# Side-chain substitutions in a nanobody modelled against a Streptomyces oxidoreductase

The target is an SDR family oxidoreductase from Streptomyces, and the sequence used may represent a single domain. The site comprises a stretch of β-strand and the helices flanking it.

Target sequence: MSEQRVVLVTGGGTGIGAATARVLRTAGHQVVISGRRPEPLRRVAEETGALAHPSDVADPEAVRELVEATATAYGRLDGVVLNAGIGRGGAVGDTTAEDWEELIRTNLTGPFLLLRAAGGQQMRQR

Starting nanobody (VHH) sequence: QVQLQQSGGGLVQAGGSLRLSCAASGRTFSTRTYGWFRQAPGKEREFVGGINLVWRDITYADSVRGRFTISRDDAKATVYLQMNSLKPEDTAVYYCATTALDPVLYEPSLFNIWGQGTQVTVSS

Here is the predicted structure of the unmutated complex.
């Protein structure tokens, strides 16, 4: 049996994130899933037994609260699956500044905030 | 960090009513789950009712269903517990608690932020 871990999966309501949550739960790990859209997230949580966090993980307050709640629920956070992301195709000239900021928030800022928060929690666990 | 400030409570005769308030600080009120719990002397803390503010689901313990109602005021970032038809067995310290997670079952261990508690005493 693999050692039981506590794993956060971003974008866990659909696609690869949801599939990842299912695999981790089947392997006996504890899973927290996050995402912006509550309905898909709830469906995966009900199916798998994962706990849901329906919020924008690029928000520093939401990230801190997610890590704190996970630590209370399970006593640890062992890893994060940084799956949430968005893409925008097309010519550079057609990308608005707002589109670019959204890409950066979701694809770069959010992962940084989660890595920072998860690292801090893991240090407290030692 | 979110902090919870409770108010309401006190002494009431059987059959009476009270409304408990749980005011949350911070900007994440509407993305959280709130639970009401109570603990009578010598007993374990028990679930009373809860609300997930994202999905607007409300759940009650069987012992209070039909008598207690949970509501919210978004402008005040406050969750309420309206307690009607109170009985002496409702006497307890009542706690509100919150988590950023969406628990399927309202286990107290899933809640990381707790209010200070308020005494409700129902006399016969």
């Amino acid at each position: 049996m693999s050692e039981q871990r506590v794993v956060l999966v971003t974008g866990g309501g659909t696609g690869i994130g949801a599939a990842t949550a299912r695999v981790l739960r089947t392997a006996g790990h504890q899973v927290v899933i996050s995402g912006r859209r509550p309905e898909p997230l709830r469906r995966v949580a009900e199916e798998t037994g994962a706990l849901a966090h329906p919020s924008d993980v690029a928000d520093p307050e939401a990230v801190r609260e997610l890590v704190e709640a996970t630590a209370t629920a399970y006593g640890r956070l062992d890893g994060v699956v940084l799956n949430a992301g968005i893409g925008r195709g097309g010519a550079v000239g057609d990308t608005t500044a707002e589109d670019w900021e959204e890409l950066i928030r979701t694809n770069l800022t959010g992962p940084f905030l989660l890595l920072r928060a998860a690292g801090g929690q893991q240090m407290r666990q030692r | 960090q979110v902090q919870l400030q409770q108010s309401g409570g006190g002494l009431v005769q059987a059959g009476g009513s009270l409304r408990l308030s749980c005011a949350a600080s911070g900007r994440t009120f509407s993305t959280r789950t709130y639970g009401w719990f109570r603990q009578a002397p010598g007993k374990e803390r028990e679930f009373v009712g809860g609300i997930n503010l994202v999905w607007r689901d409300i759940t009650y313990a069987d012992s209070v269903r039909g008598r207690f109602t949970i509501s919210r005021d978004d402008a005040k970032a406050t969750v309420y517990l309206q307690m009607n038809s109170l009985k002496p067995e409702d006497t307890a310290v009542y706690y509100c608690a919150t988590t950023a997670l969406d628990p399927v079952l309202y286990e107290p261990s899933l809640f990381n932020i707790w209010g200070q508690g308020t005494q409700v005493t129902v006399s016969s």

Numbering is sequential along each chain and follows no antibody scheme. In the starting complex, binder CDR1 meets target E61 and E65, CDR2 lies against target P38, R42 and P54, and CDR3 spans target L51 to H53 and the helix bearing A69 and A73.

All structures and binding effects are computational predictions, with nothing measured experimentally. Each variant carries one substitution in the binder and is compared with the template, the best design up to that point.

## 1. L101F

In the L101F variant, recognition of the target is predicted to be intact. L101 in CDR3 rests against target L51, H53 and A69, and phenylalanine keeps these partners while reaching target V32. Elsewhere, binder D102 gains contact with target P54, but binder T28 and V54 lose some packing. The larger nonpolar group appears to fit without net benefit, and leucine stays.

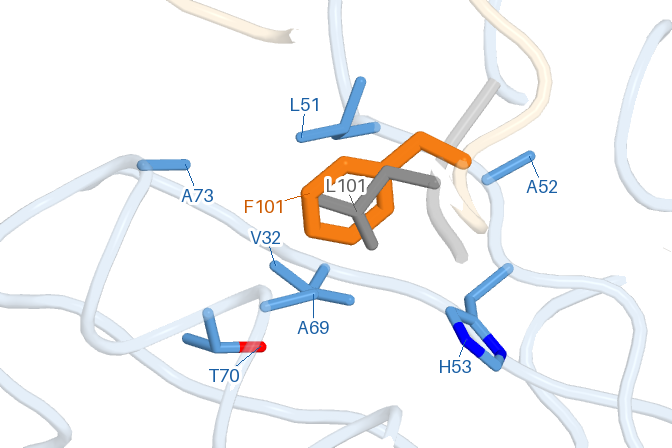
L101F, with the old side chain in gray, the new one in orange and target residues, including V32, L51, H53 and A69, in blue. Here and below, any dashes link polar atoms that lie close in one sampled model; the text follows the consensus of the predictions, so the two can differ.

## 2. G26L

G26L is equivalent to the template in predicted binding. G26 in CDR1 only grazes target E61, and leucine likewise just brushes target E65, while binder L101 picks up target V32. The position seems too peripheral for the added side chain to matter, and glycine is kept.

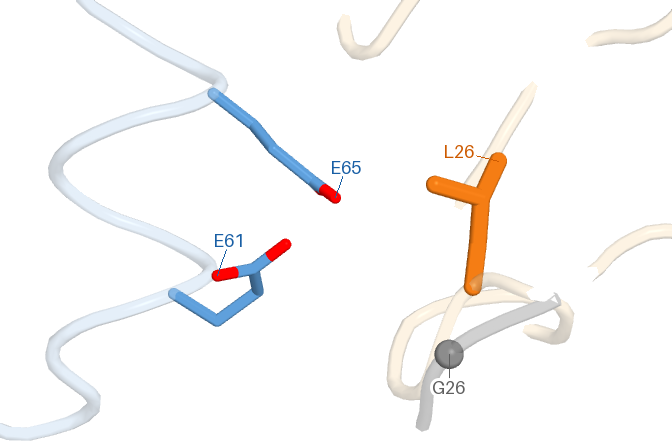
G26L near target E61 and E65.

## 3. R32L

Against the target, the R32L variant is predicted to perform worse than the template. R32 in CDR1 forms a salt bridge with target E65, which leucine cannot reproduce. The variant has no reliably modelled orientation, so it can only be inferred that leucine offers nothing in exchange. The substitution is dropped.

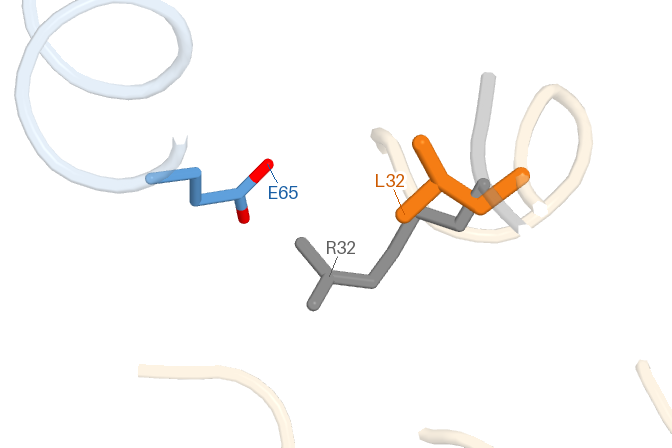
R32L with target E65.

## 4. D102L

The D102L variant's modelled engagement with the target likely intensifies. D102 in CDR3 forms a salt bridge with target R42 and lies against target A52, to which it is hydrogen bonded backbone to backbone. Leucine gives up the salt bridge, preserves the A52 interactions and adds contact with target P54. Binder W55 also gains target L41 and A52, while binder T28 parts from target E61.

A nonpolar side chain plausibly suits this alanine and proline surface better than a carboxylate, which is costly to strip of water. D102L joins the template.

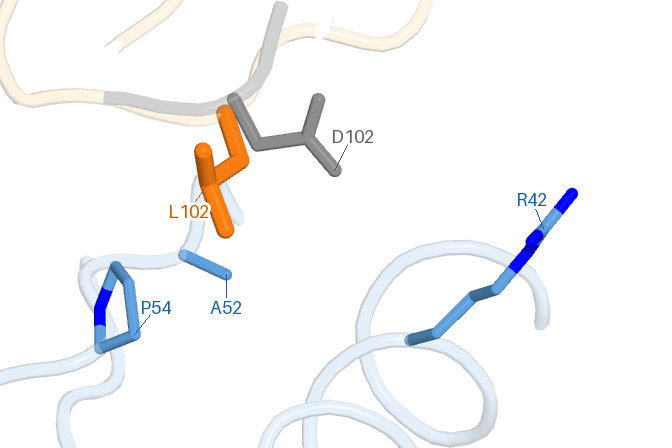
D102L with target R42, A52 and P54.

## 5. A100R

In the A100R variant, predicted recognition of the target is poorer. A100 in CDR3 sits against target E65. Arginine forms a salt bridge with that glutamate, touches target H53 and hydrogen bonds to the backbone of target P54. However, binder T28 loses its hold on E65, and binder R27 loses a salt bridge that it makes with target D59 in the template. The new contacts may not repay the cost of accommodating a long side chain, and alanine stays.

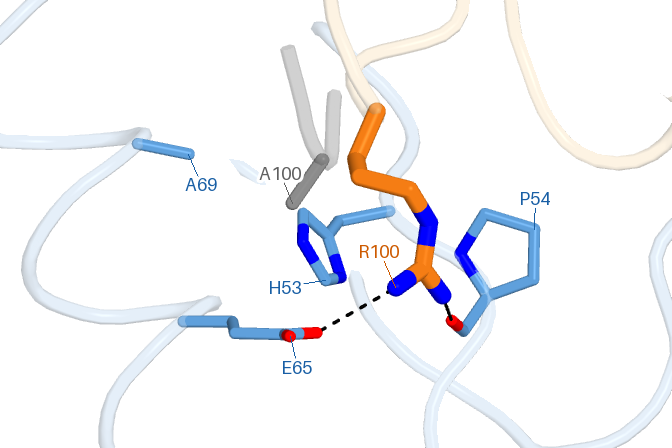
A100R with target H53, P54, E65 and A69.

## 6. A100W

Relative to the template, A100W is computed to bind more weakly. Tryptophan retains alanine's contact with target E65 and extends to target A69, but the same interactions of binder R27 and T28 disappear as with arginine. Similar results from such different side chains suggest limited room here. The template is unchanged.

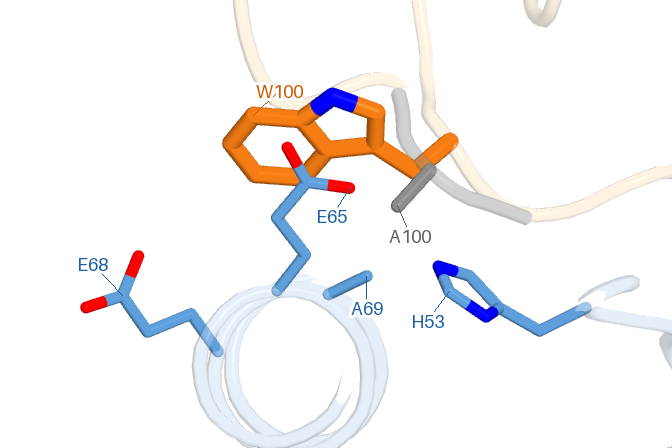
A100W with target H53, E65, E68 and A69.

## 7. A100G

The A100G variant is expected to perform worse against the target than the template. Without the methyl group that meets target E65, glycine only skims that residue and target A52, H53 and P54. Binder T28 again releases E65, and binder W55 loses target L41. Alanine, which is retained, may both fill a small space and restrain the loop.

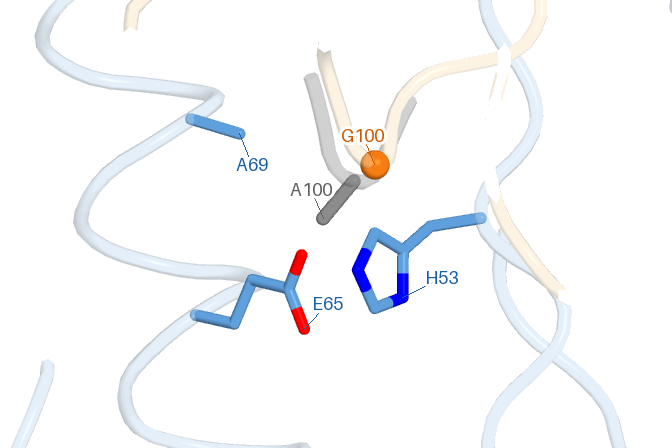
A100G with target H53, E65 and A69.

## 8. L110Y

With L110Y, predicted engagement with the target likely strengthens. L110 in CDR3 touches target A73, whereas tyrosine lies against target L51 and Y74. The ring's longer reach and broad face probably suit this nonpolar and aromatic patch.

The gain comes despite loss of the contacts from binder R27 to target D59 and from binder T28 to target E65, so those losses alone may not explain the results at binder position 100. L110Y is carried forward alongside D102L.

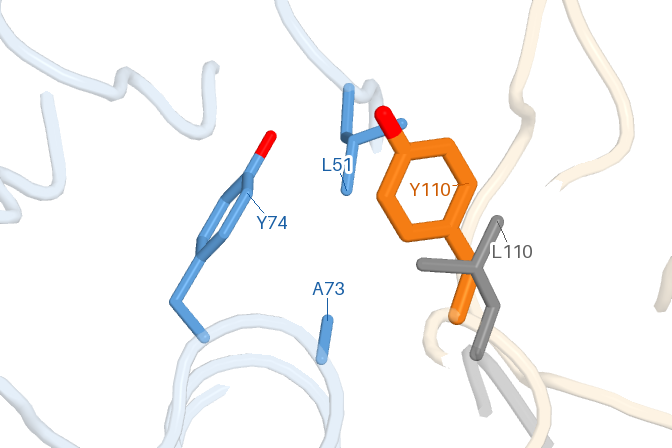
L110Y with target L51, A73 and Y74.

## 9. W55D

In the W55D variant, recognition of the target is predicted to be far poorer. W55 in CDR2 nestles among target P38, L41, R42, A45 and A52. It hydrogen bonds to the P38 backbone and, through its own backbone, to R42. With aspartate, no dependable arrangement of the complex emerges. A short, charged group presumably cannot cover this largely nonpolar surface, and tryptophan stays.

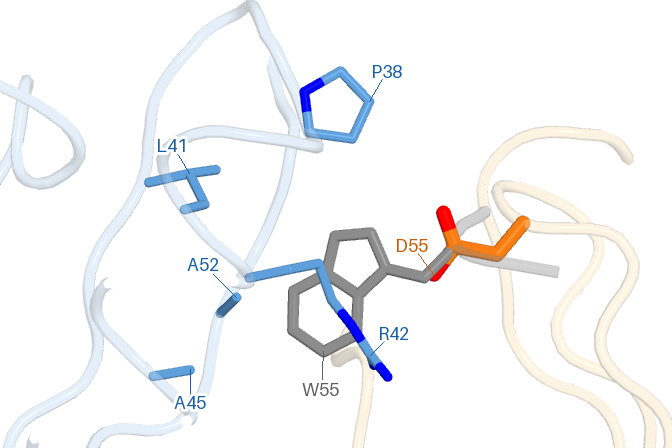
W55D with target P38, L41, R42, A45 and A52.

## 10. E107K

E107K and the template are equivalent in computed binding. Neither glutamate nor lysine at this CDR3 position makes a persistent contact with the target, which probably explains why reversing the charge matters so little. The substitution is not adopted.

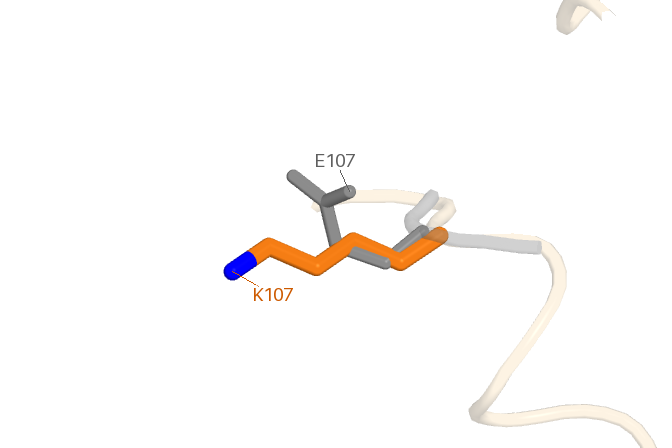
E107K, with no target residue close enough to be drawn.

## 11. L101Y

Against the target, the L101Y variant is predicted to perform far worse than the template. Tyrosine keeps leucine's contacts with target L51, H53 and A69, adds target V32 and A73, and hydrogen bonds to target T70 and the backbones of A69 and T70. Binder A100 gains target H53, but in CDR2, V54 loses target P54 and W55 loses target L41 and A45.

Because phenylalanine is tolerated on an earlier template, the hydroxyl is a plausible cause: it may be costly to bury, or may shift the binder enough to loosen CDR2. Leucine is retained.

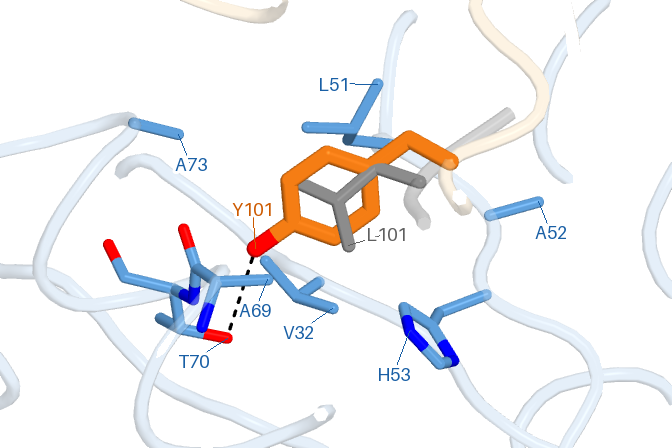
L101Y with target V32, L51, H53, A69, T70 and A73.

## 12. W55I

The W55I variant's modelled engagement with the target likely fades sharply. In place of tryptophan's close fit along the target helix from P38 to A45, isoleucine gives no trustworthy binding geometry. Hydrophobicity alone thus seems insufficient, as isoleucine has neither the flat surface nor the hydrogen bond donor of the indole ring. The template stands.

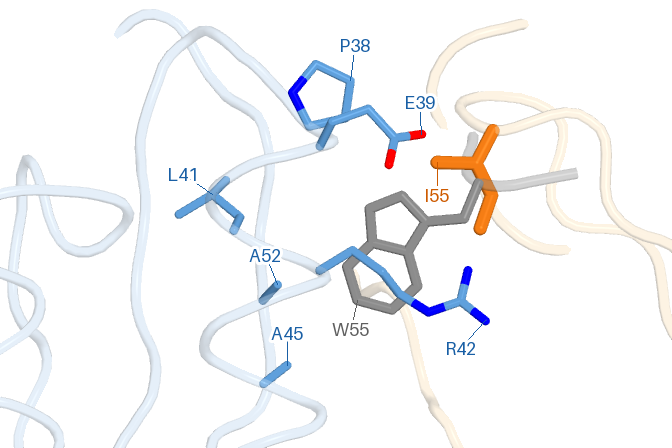
W55I with target P38, L41, R42, A45 and A52.

## 13. R32Y

In the R32Y variant, predicted recognition of the target is better. Arginine's salt bridge with target E65 gives way to tyrosine resting on target P54. E65 finds other partners in CDR1, as binder F29 settles against it and binder S30 hydrogen bonds to it through backbone and side chain.

Aromatic rings pair well with proline, which may explain why tyrosine helps where leucine does not, although the new neighbouring contacts could also contribute. R32Y enters the template.

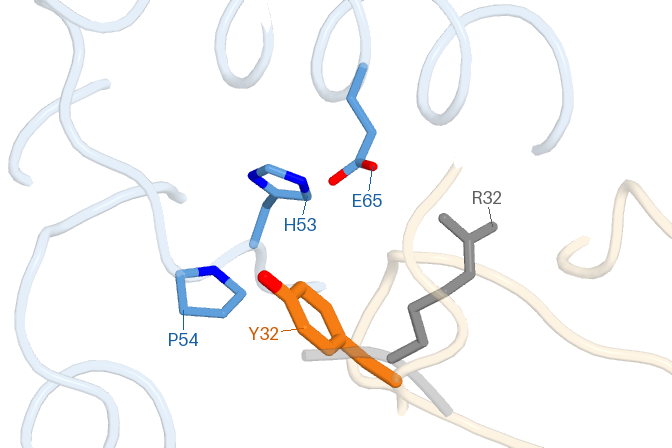
R32Y with target H53, P54 and E65.

## 14. W55K

Compared with the template, W55K is far weaker in predicted binding. Tryptophan still occupies the surface formed by target P38, L41, R42, A45 and A52, whereas the lysine variant cannot be placed with confidence. A flexible chain is probably a poor substitute for the ring, and its charge may be unwelcome beside R42. Since acidic and aliphatic replacements also fare badly, loss of the indole is the simplest explanation. Tryptophan is kept.

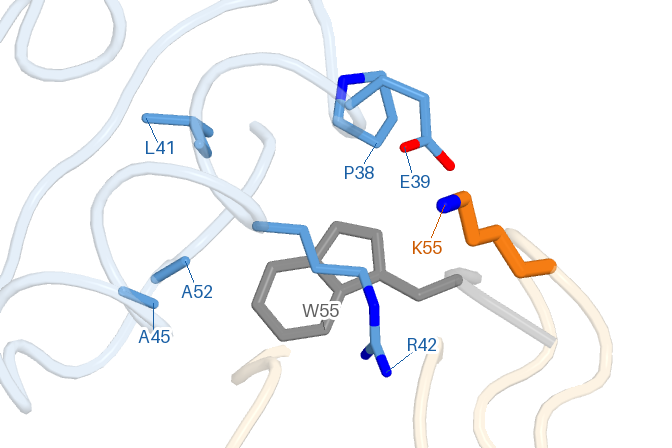
W55K with target P38, L41, R42, A45 and A52.

## 15. Y32N

The Y32N variant is computed to perform worse against the target than the template. Tyrosine's contact with target P54 is lost, and asparagine establishes no lasting replacement. A small polar group apparently cannot stand in for the ring, so tyrosine remains.

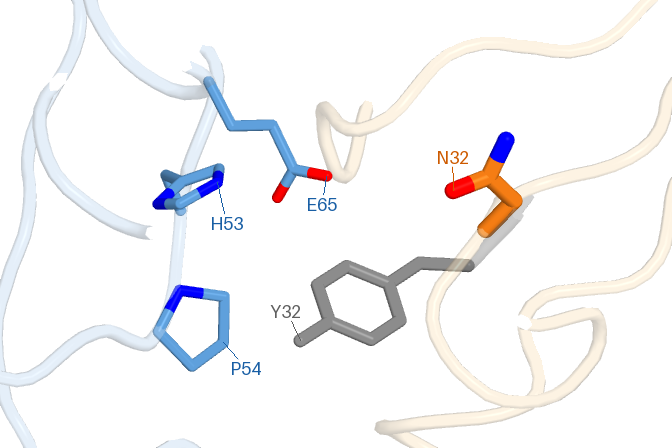
Y32N with target H53, P54 and E65.

## 16. A100T

With A100T, predicted engagement with the target likely weakens. Threonine exchanges alanine's contact with target E65 for packing and a hydrogen bond with target H53. Binder F29 and the backbone of binder S30 disengage from E65, and binder Y110 shifts from target Y74 to A73. Even a modest, branched enlargement seems to disturb the surrounding interface, and alanine stays.

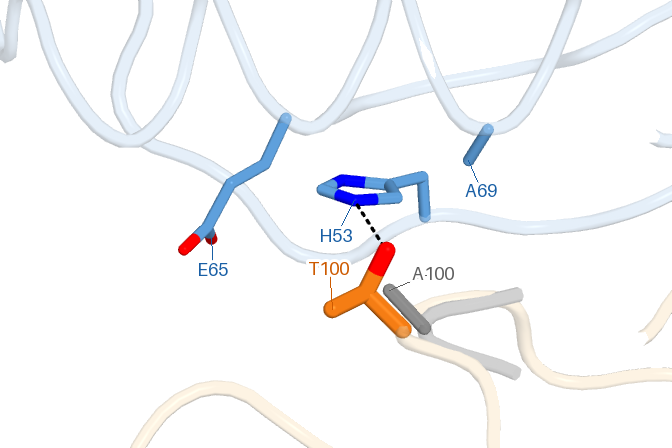
A100T with target H53, E65 and A69.

## 17. V104T

In the V104T variant, recognition of the target is expected to be poorer. V104 in CDR3 lies against target A45 and E46, as does the similarly shaped threonine. Elsewhere, binder Y32 replaces F29 and S30 as the partner of target E65, and binder Y110 adds target A73. The local contacts do not explain the decline, although exchanging a methyl for a hydroxyl may make burial less favorable. Valine is retained.

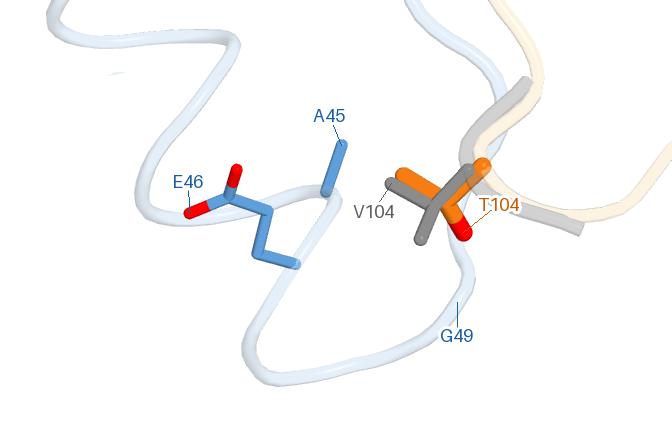
V104T with target A45, E46 and G49.

## Final design and preferences of the site

The best design combines R32Y, D102L and L110Y. It is predicted to bind far better than the starting nanobody, and its interface is modelled with confidence.

Final sequence: QVQLQQSGGGLVQAGGSLRLSCAASGRTFSTYTYGWFRQAPGKEREFVGGINLVWRDITYADSVRGRFTISRDDAKATVYLQMNSLKPEDTAVYYCATTALLPVLYEPSYFNIWGQGTQVTVSS

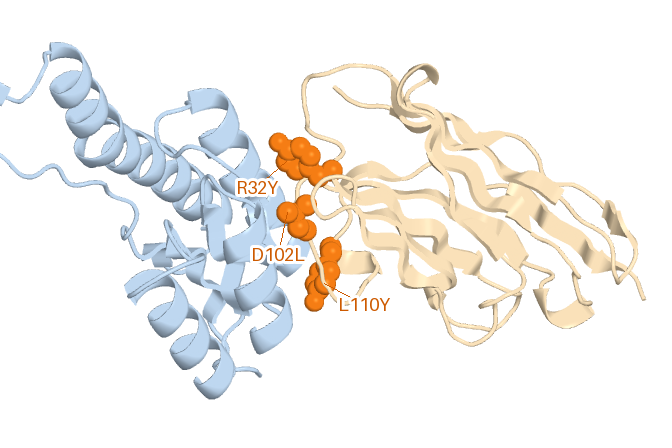
The whole final complex, with the target in pale blue, the binder in pale orange and side chains that differ from the start as orange spheres.

The predictions favor a largely nonpolar and aromatic binder surface covering target L51 to P54 and the adjacent helices. Binder position 55 calls for tryptophan against target P38, L41, R42, A45 and A52. Leucine suits position 101, where phenylalanine is also tolerated, and position 102, where it meets target P54 while preserving the backbone hydrogen bond to target A52. Tyrosine is preferred at position 32, against target P54, and at position 110, against target L51 and Y74. Smaller nonpolar residues complete the fit, with alanine at 100 and valine at 104. Polar contacts from binder S30 to target E65 and binder D57 to target R42 accompany this core, although neither binder position is tested by substitution.

The predictions weigh most heavily against replacing binder W55 or placing tyrosine at 101. They also disfavor enlarging or removing the side chain at 100, leucine or asparagine at 32, and threonine at 104. Added hydrogen bonds or salt bridges do not by themselves improve predicted binding at this site, so each is best judged together with the packing lost elsewhere.